Interviewer: How does a small helical binder grip a site made largely of loops, where glycines and prolines lie among tyrosines and a few charged groups?

Designer: That is the problem on this target, a DJ-1 family protein. Glycine leaves backbone exposed, proline and tyrosine offer rings to lean against, and any polar group that gets buried needs a partner to replace water. All the structures and outcomes here are computed by a structural model, so they are plausible but untested.

Interviewer: The target sequence is: MKVFVILTDGCEEIEAVSPIDILRRAGIDVTTVSITKKKQVKGSHDIIIEADAMFEECDFKKGDMLVIPGGPGTSSYGIHKELIGLLTDYFNKGKWIASICAAPTILGKLGLLKGKKAICYPGMECDLEGAAVEYDSKVVVDGNLITSKGPGTAVDFSLKIVECLLGNDAVKTLKEKMVIG

The starting design, a 67-residue minibinder, is: QSLAERIKKLHKELSKLSRALFKLMAEAFRNGASEESEKAEQRIKRARKRNQKEARRLQEELRRANQ

Here is the predicted structure of the unmutated complex.
């Protein structure tokens, strides 16, 4: 399984790092991808994350999942035409898309959440156009779409990705190693 | 106005407030926070909290009315 984690300036560091760390612990092949002008991405709380690759360097046809963290920098996803096209392409091919916080609102704008169960950052649910919003869930899976709320659910979000890609036994082993009760 | 119409209006206001909050956070990230931006963020956070509470209250009232 090949996963791309998208990084932009102003991303939420907990939401970005949690899936990177947790998926790699599970043995998943993760490439971190900058959509900015350089590999060094500065998160919204001033942590510098060096991406593995620039967006144009990646062969996304070989990928199985896109992970889209949120944060104040989420607006840059909506204006990146090639990323928008990639999200639509993954959706149309039945590949996985996992998004958290404000990032699910990008999927809503693209019309990809129509008739789907989803969640997002509390208060942005109107931007999940056409979705059946699951207000009380920390993480929602519907088909190949995974959505979650924010930094406080980033670990739950990442563990759900592992469950979807590798199954429940992998999650049980991972939780023991991570000291999760 | 009906309960459902009032809830819809509050959700739209909450969405506008939430977008404004993220815009202010993004501007503070790029340009540094100022006293003015911090005050604006606090005003929006309080307004979001009030809207969330009222929307939850009305949703519960609507749920009871439909039982």
């Amino acid at each position: 399984m090949k996963v791309f984690v998208i990084l932009t300036d102003g991303c939420e560091e907990i939401e970005a790092v949690s899936p990177i760390d947790i998926l790699r612990r599970a043995g998943i092949d993760v490439t971190t991808v900058s959509i900015t002008k350089k590999k060094q991405v500065k998160g919204s709380h001033d942590i510098i994350i060096e991406a593995d690759a620039m967006f144009e360097e990646c062969d996304f046809k070989k990928g199985d999942m896109l992970v889209i963290p949120g944060g104040p920098g989420t607006s840059s996803y909506g204006i990146h035409k090639e990323l928008i096209g990639l999200l639509t392409d993954y959706f149309n091919k039945g590949k996985w898309i996992a998004s958290i916080c404000a990032a699910p609102t990008i999927l809503g704008k693209l019309g990809l959440l129509k008739g789907k169960k989803a969640i997002c950052y509390p208060g942005m649910e109107c931007d999940l156009e056409g979705a059946a919003v699951e207000y009380d869930s920390k993480v929602v899976v519907d088909g190949n779409l995974i959505t979650s709320k924010g930094p406080g659910t980033a670990v739950d979000f990442s563990l759900k990705i592992v469950e979807c890609l590798l199954g429940n036994d992998a999650v049980k082993t991972l939780k023991e190693k991570m000291v999760i009760g | 106005q009906s309960l459902a119409e009032r809830i819809k209006k509050l959700h739209k206001e909450l969405s506008k407030l939430s977008r404004a909050l993220f815009k202010l956070m993004a501007e503070a990230f790029r340009n540094g926070a100022s006293e003015e931006s911090e005050k604006a963020e606090q005003r929006i956070k309080r307004a979001r909290k009030r809207n969330q509470k009222e929307a939850r209250r009305l949703q519960e009232e609507l749920r009871r009315a439909n039982q």

What does R48N do to it?

Designer: The design ranks far lower. Arg48, on the binder's second helix, hydrogen-bonds to the backbone of the target's Pro122. With asparagine, the model cannot place the binder reliably. Asparagine can donate hydrogen bonds too, but it is probably too short to reach. The starting design remains the running best.

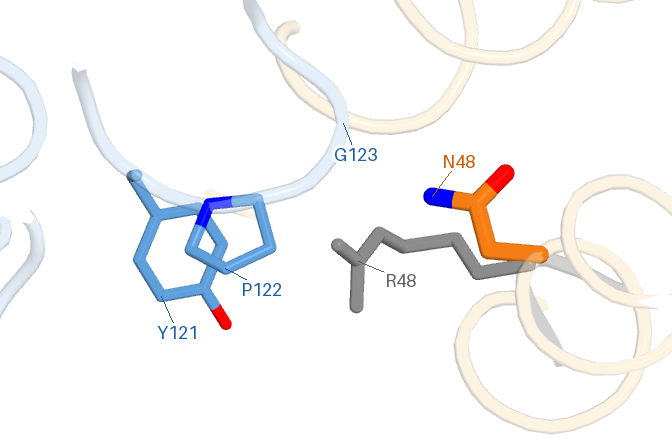
R48N overlaid on the earlier pose near target Tyr121, Pro122 and Gly123, with the old side chain gray, the new one orange and target residues blue. Throughout, dashed lines are the polar contacts of just the one model drawn; the text goes by what most predictions agree on, which may be fewer bonds.

Interviewer: What about A26M, on the first helix?

Designer: Predicted binding is stronger. The binder's Ala26 touches the target's Pro72, and methionine keeps that contact while extending to Gly73. A flexible, nonpolar chain plausibly covers surface that a methyl group leaves open. Met26 goes into the running best.

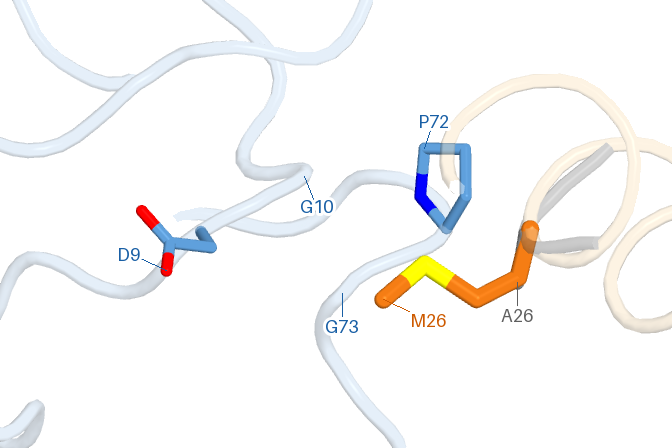
A26M with target Asp9, Gly10, Pro72 and Gly73.

Interviewer: With Met26 in place, how does R48Y fare?

Designer: It ranks far lower and is dropped. In the running best, Arg48 lies against the target's Tyr121 as well as bonding to the Pro122 backbone. Tyrosine might seem a natural partner for another ring, yet no dependable binding arrangement emerges. Its rigid side chain may be unable to follow arginine's path to the backbone.

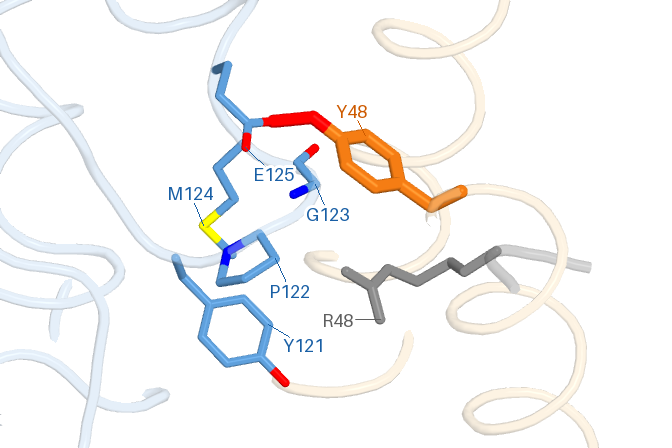
R48Y beside the target stretch from Tyr121 to Glu125.

Interviewer: And Q59R, farther along the second helix?

Designer: This change ranks higher. The binder's Gln59 has no lasting contact with the target, whereas arginine rests against the target's Tyr135. Arginine is longer, and its flat, charged guanidinium group generally sits well on aromatic rings, which may explain the gain. The running best now carries Met26 and Arg59.

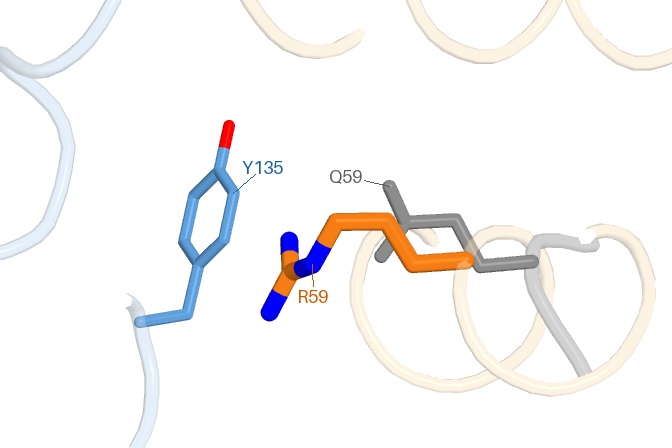
Q59R and target Tyr135.

Interviewer: What happens with F29L?

Designer: Predicted binding is much weaker. Phe29, on the binder's first helix, spreads across the target's Asp9, Gly10, Lys42, Gly43 and Ser44. Leucine only grazes Gly10. Both side chains are hydrophobic, so the likely difference is the reach and broad face of the ring. Phenylalanine stays.

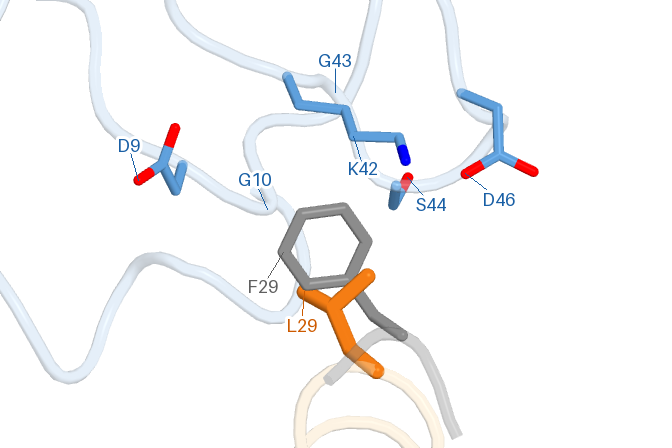
F29L among target Asp9, Gly10, Lys42, Gly43, Ser44 and Asp46.

Interviewer: Where does R59T leave the design?

Designer: Lower in the ranking, so Arg59 is kept. Threonine, like the original glutamine, fails to hold a contact with the target's Tyr135. The binder's His11 also loses its hydrogen bond to that tyrosine. This suggests that arginine both reaches the ring and helps steady the contacts around it.

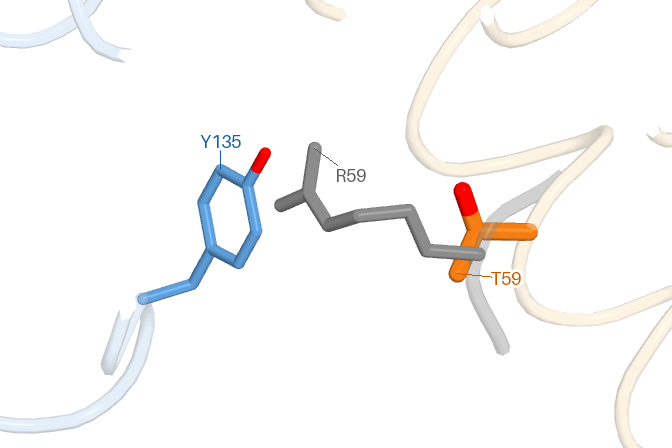
R59T and target Tyr135.

Interviewer: L14I swaps one isomer for another. What is the result?

Designer: The design ranks far lower. Leu14, on the binder's first helix, sits against the target's Gly123, and with isoleucine the binder's position becomes uncertain. Isoleucine branches closer to the backbone, which could spoil a close fit against glycine and suits a helix somewhat less. The contacts alone do not explain so large a drop. Leu14 remains.

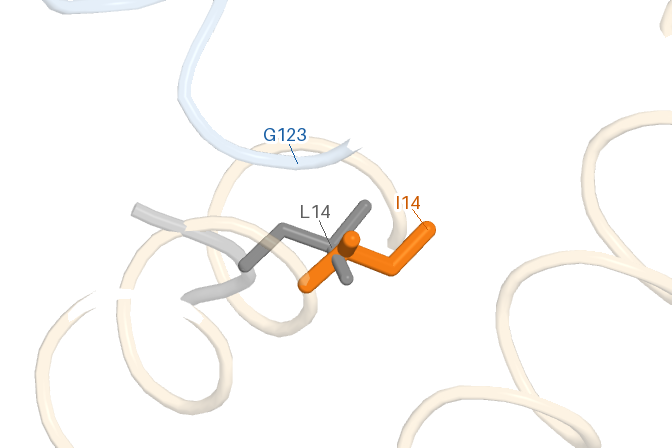
L14I next to target Gly123.

Interviewer: How about H11W, on the same helix?

Designer: It ranks far below the running best and is discarded. The binder's His11 both touches the target's Tyr135 and hydrogen-bonds to it. Tryptophan yields no trustworthy model of the complex. Its larger ring system may not fit there, or may put its nitrogen in the wrong place for the bond.

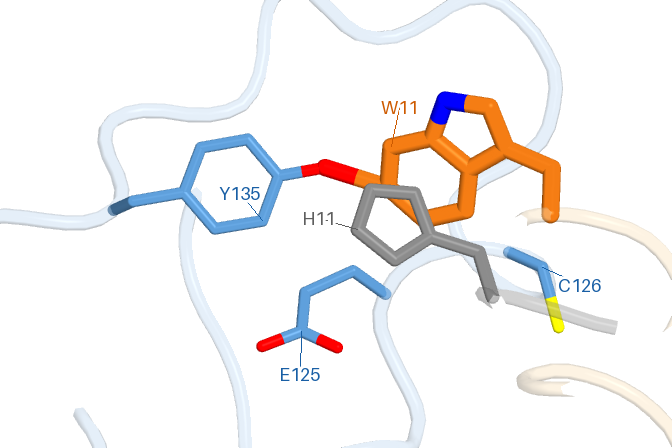
H11W with target Glu125, Cys126 and Tyr135.

Interviewer: What does F22A do?

Designer: It ranks much lower. The binder's Phe22 nestles among the target's Gly71, Pro72, Cys101, Ala102, Tyr121 and Met124, bridging separate stretches of the chain. With alanine, the model finds no convincing placement. Removing the ring presumably empties a largely nonpolar hollow at the center of the interface. Phe22 is retained.

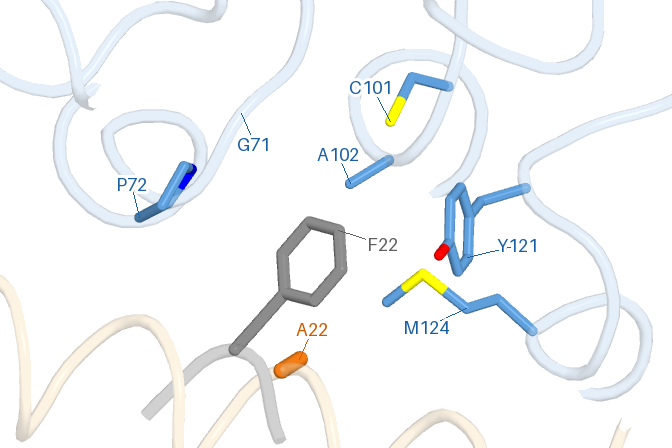
F22A amid target Gly71, Pro72, Cys101, Ala102, Tyr121 and Met124.

Interviewer: R19K keeps a positive charge. How does it compare?

Designer: The ranking falls sharply. Arg19, on the binder's first helix, forms a salt bridge with the target's Asp127. Lysine could do so in principle, but the model no longer settles on a bound arrangement. Arginine's extra reach and its ability to offer paired hydrogen bonds to a carboxylate may matter here. It stays.

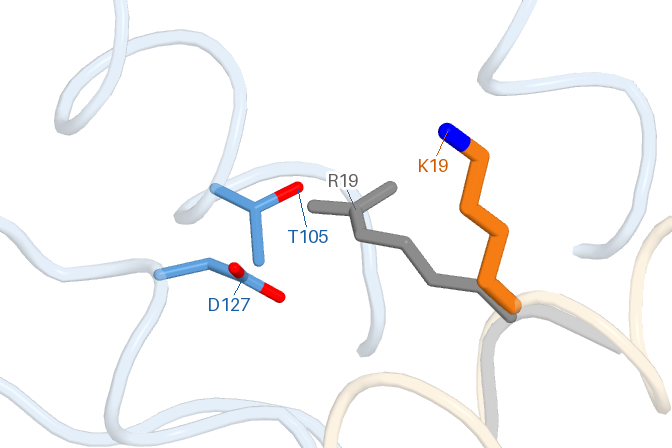
R19K overlaid on the earlier pose, near target Thr105 and Asp127.

Interviewer: What does R48Y do now that the binder has Arg59?

Designer: Again it ranks far lower. In this design, Arg48 lies along the target's Tyr121 and hydrogen-bonds both to that residue and to the Pro122 backbone. Tyrosine once more leaves the binder without a reliable position, so the gain at position 59 evidently cannot compensate. The running best is unchanged.

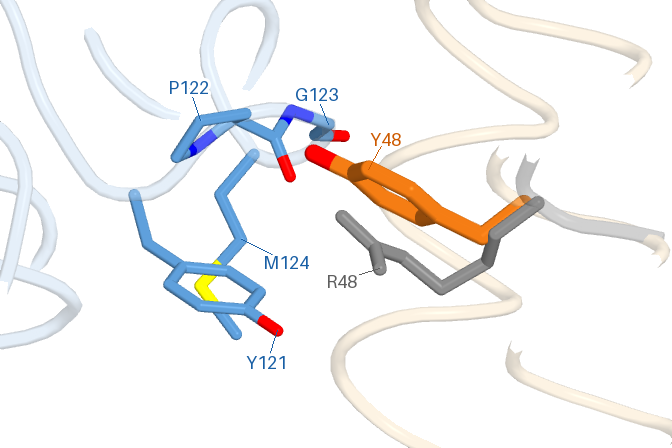
R48Y overlaid on the earlier pose, beside target Tyr121, Pro122, Gly123 and Met124.

Interviewer: And R19L?

Designer: That change ranks far lower and is set aside. Leucine cannot replace the binder's salt bridge to the target's Asp127, and the modelled complex becomes doubtful. Taken with the lysine result, this suggests that the position needs both the charge and the shape of arginine.

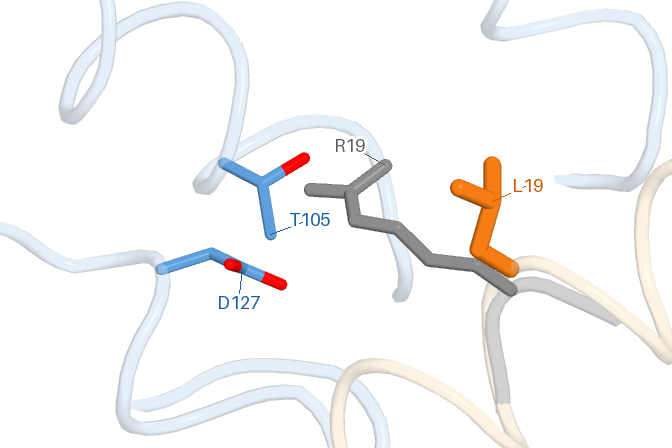
R19L overlaid on the earlier pose, near target Thr105 and Asp127.

Interviewer: What comes of Q52L, on the second helix?

Designer: Stronger predicted binding. The binder's Gln52 only brushes the target's Pro122 and Gly123, while leucine settles against Pro122. A hydrocarbon side chain probably suits the proline ring better than an amide does. Elsewhere, the binder's Ser15 loses its hydrogen bond to the target's Asp127, but the design advances anyway. Leu52 joins Met26 and Arg59 in the running best.

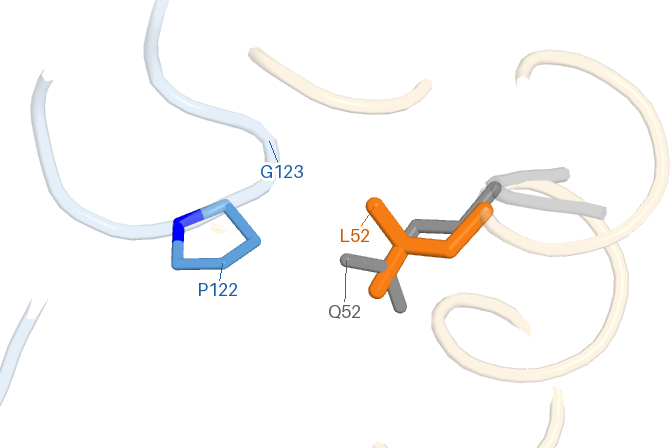
Q52L with target Pro122 and Gly123.

Interviewer: How does S18L turn out?

Designer: Predicted binding is far weaker. Ser18, on the binder's first helix, touches the target's Met124. Leucine adds Tyr121 and Gly123, and the binder's Ser15 regains its bond to Asp127. However, Phe22 loses the target's Cys101 and Tyr121, Phe29 loses Gly43, and Arg19 comes close to the target's Lys109, another positive charge. The larger side chain seems to shift the helix and unseat both phenylalanines, so its local gains cost more elsewhere. Serine stays.

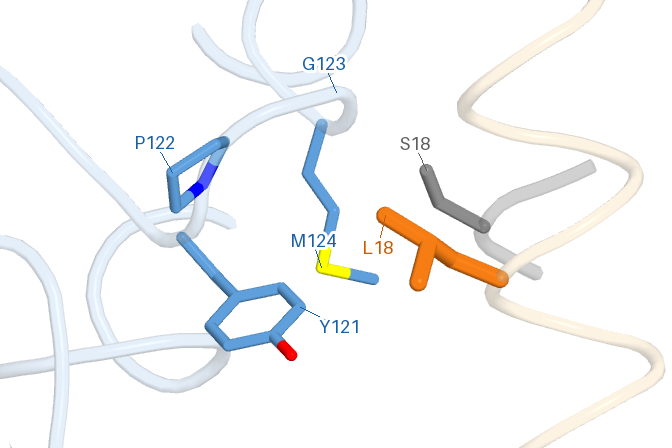
S18L with target Tyr121, Pro122, Gly123 and Met124.

Interviewer: What about R48K?

Designer: The design ranks far lower, and Arg48 is kept. Arginine still lies against the target's Tyr121 and bonds to the Pro122 backbone, while lysine gives no credible placement. Since asparagine and tyrosine also fall short, polarity, a ring or a charge alone appears insufficient. The likely requirement is a flat hydrogen-bond donor on a long chain.

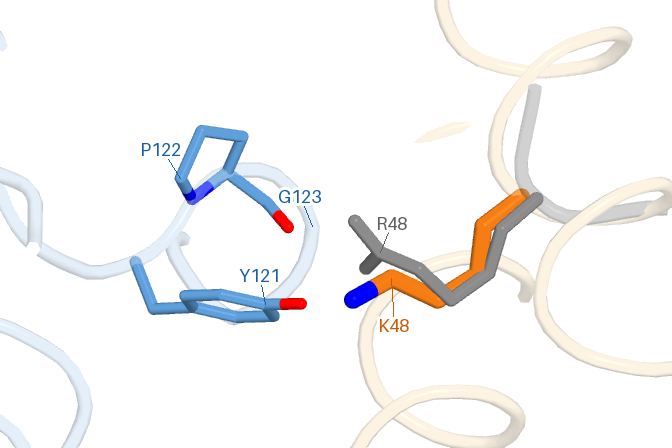
R48K overlaid on the earlier pose, near target Tyr121, Pro122 and Gly123.

Interviewer: Which design is best overall?

Designer: The one combining A26M, Q59R and Q52L. It ranks far higher than the start, and the model is confident about its interface. Its sequence is: QSLAERIKKLHKELSKLSRALFKLMMEAFRNGASEESEKAEQRIKRARKRNLKEARRLREELRRANQ

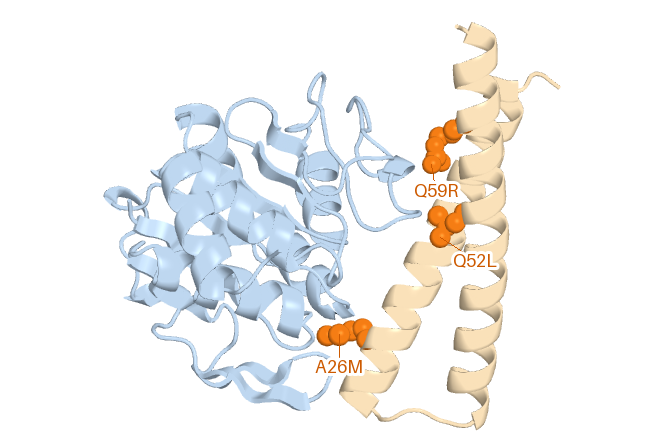
The whole final complex, with the target pale blue, the binder pale orange and the side chains that differ from the start as orange spheres.

Interviewer: So what does this target want from a binder?

Designer: The predictions favor broad aromatic rings on the binder's first helix: Phe22 in the hollow between the target's Pro72 and Tyr121, and Phe29 across the patch around Gly10 and Gly43. They favor arginine at position 19 for the target's Asp127, and at position 48 for Tyr121 and the Pro122 backbone. Close fit also seems to count, with Leu14 against the target's Gly123, His11 against Tyr135 and a small Ser18 beside Met124.

Around that core, the predicted gains come where a side chain makes little or no contact: methionine at 26 covers the target's Pro72 and Gly73, leucine at 52 meets Pro122, and arginine at 59 reaches Tyr135. The predictions argue against shrinking the phenylalanines, shortening Arg59, adding bulk at 11 or 18, or assuming that lysine can stand in for arginine or isoleucine for leucine.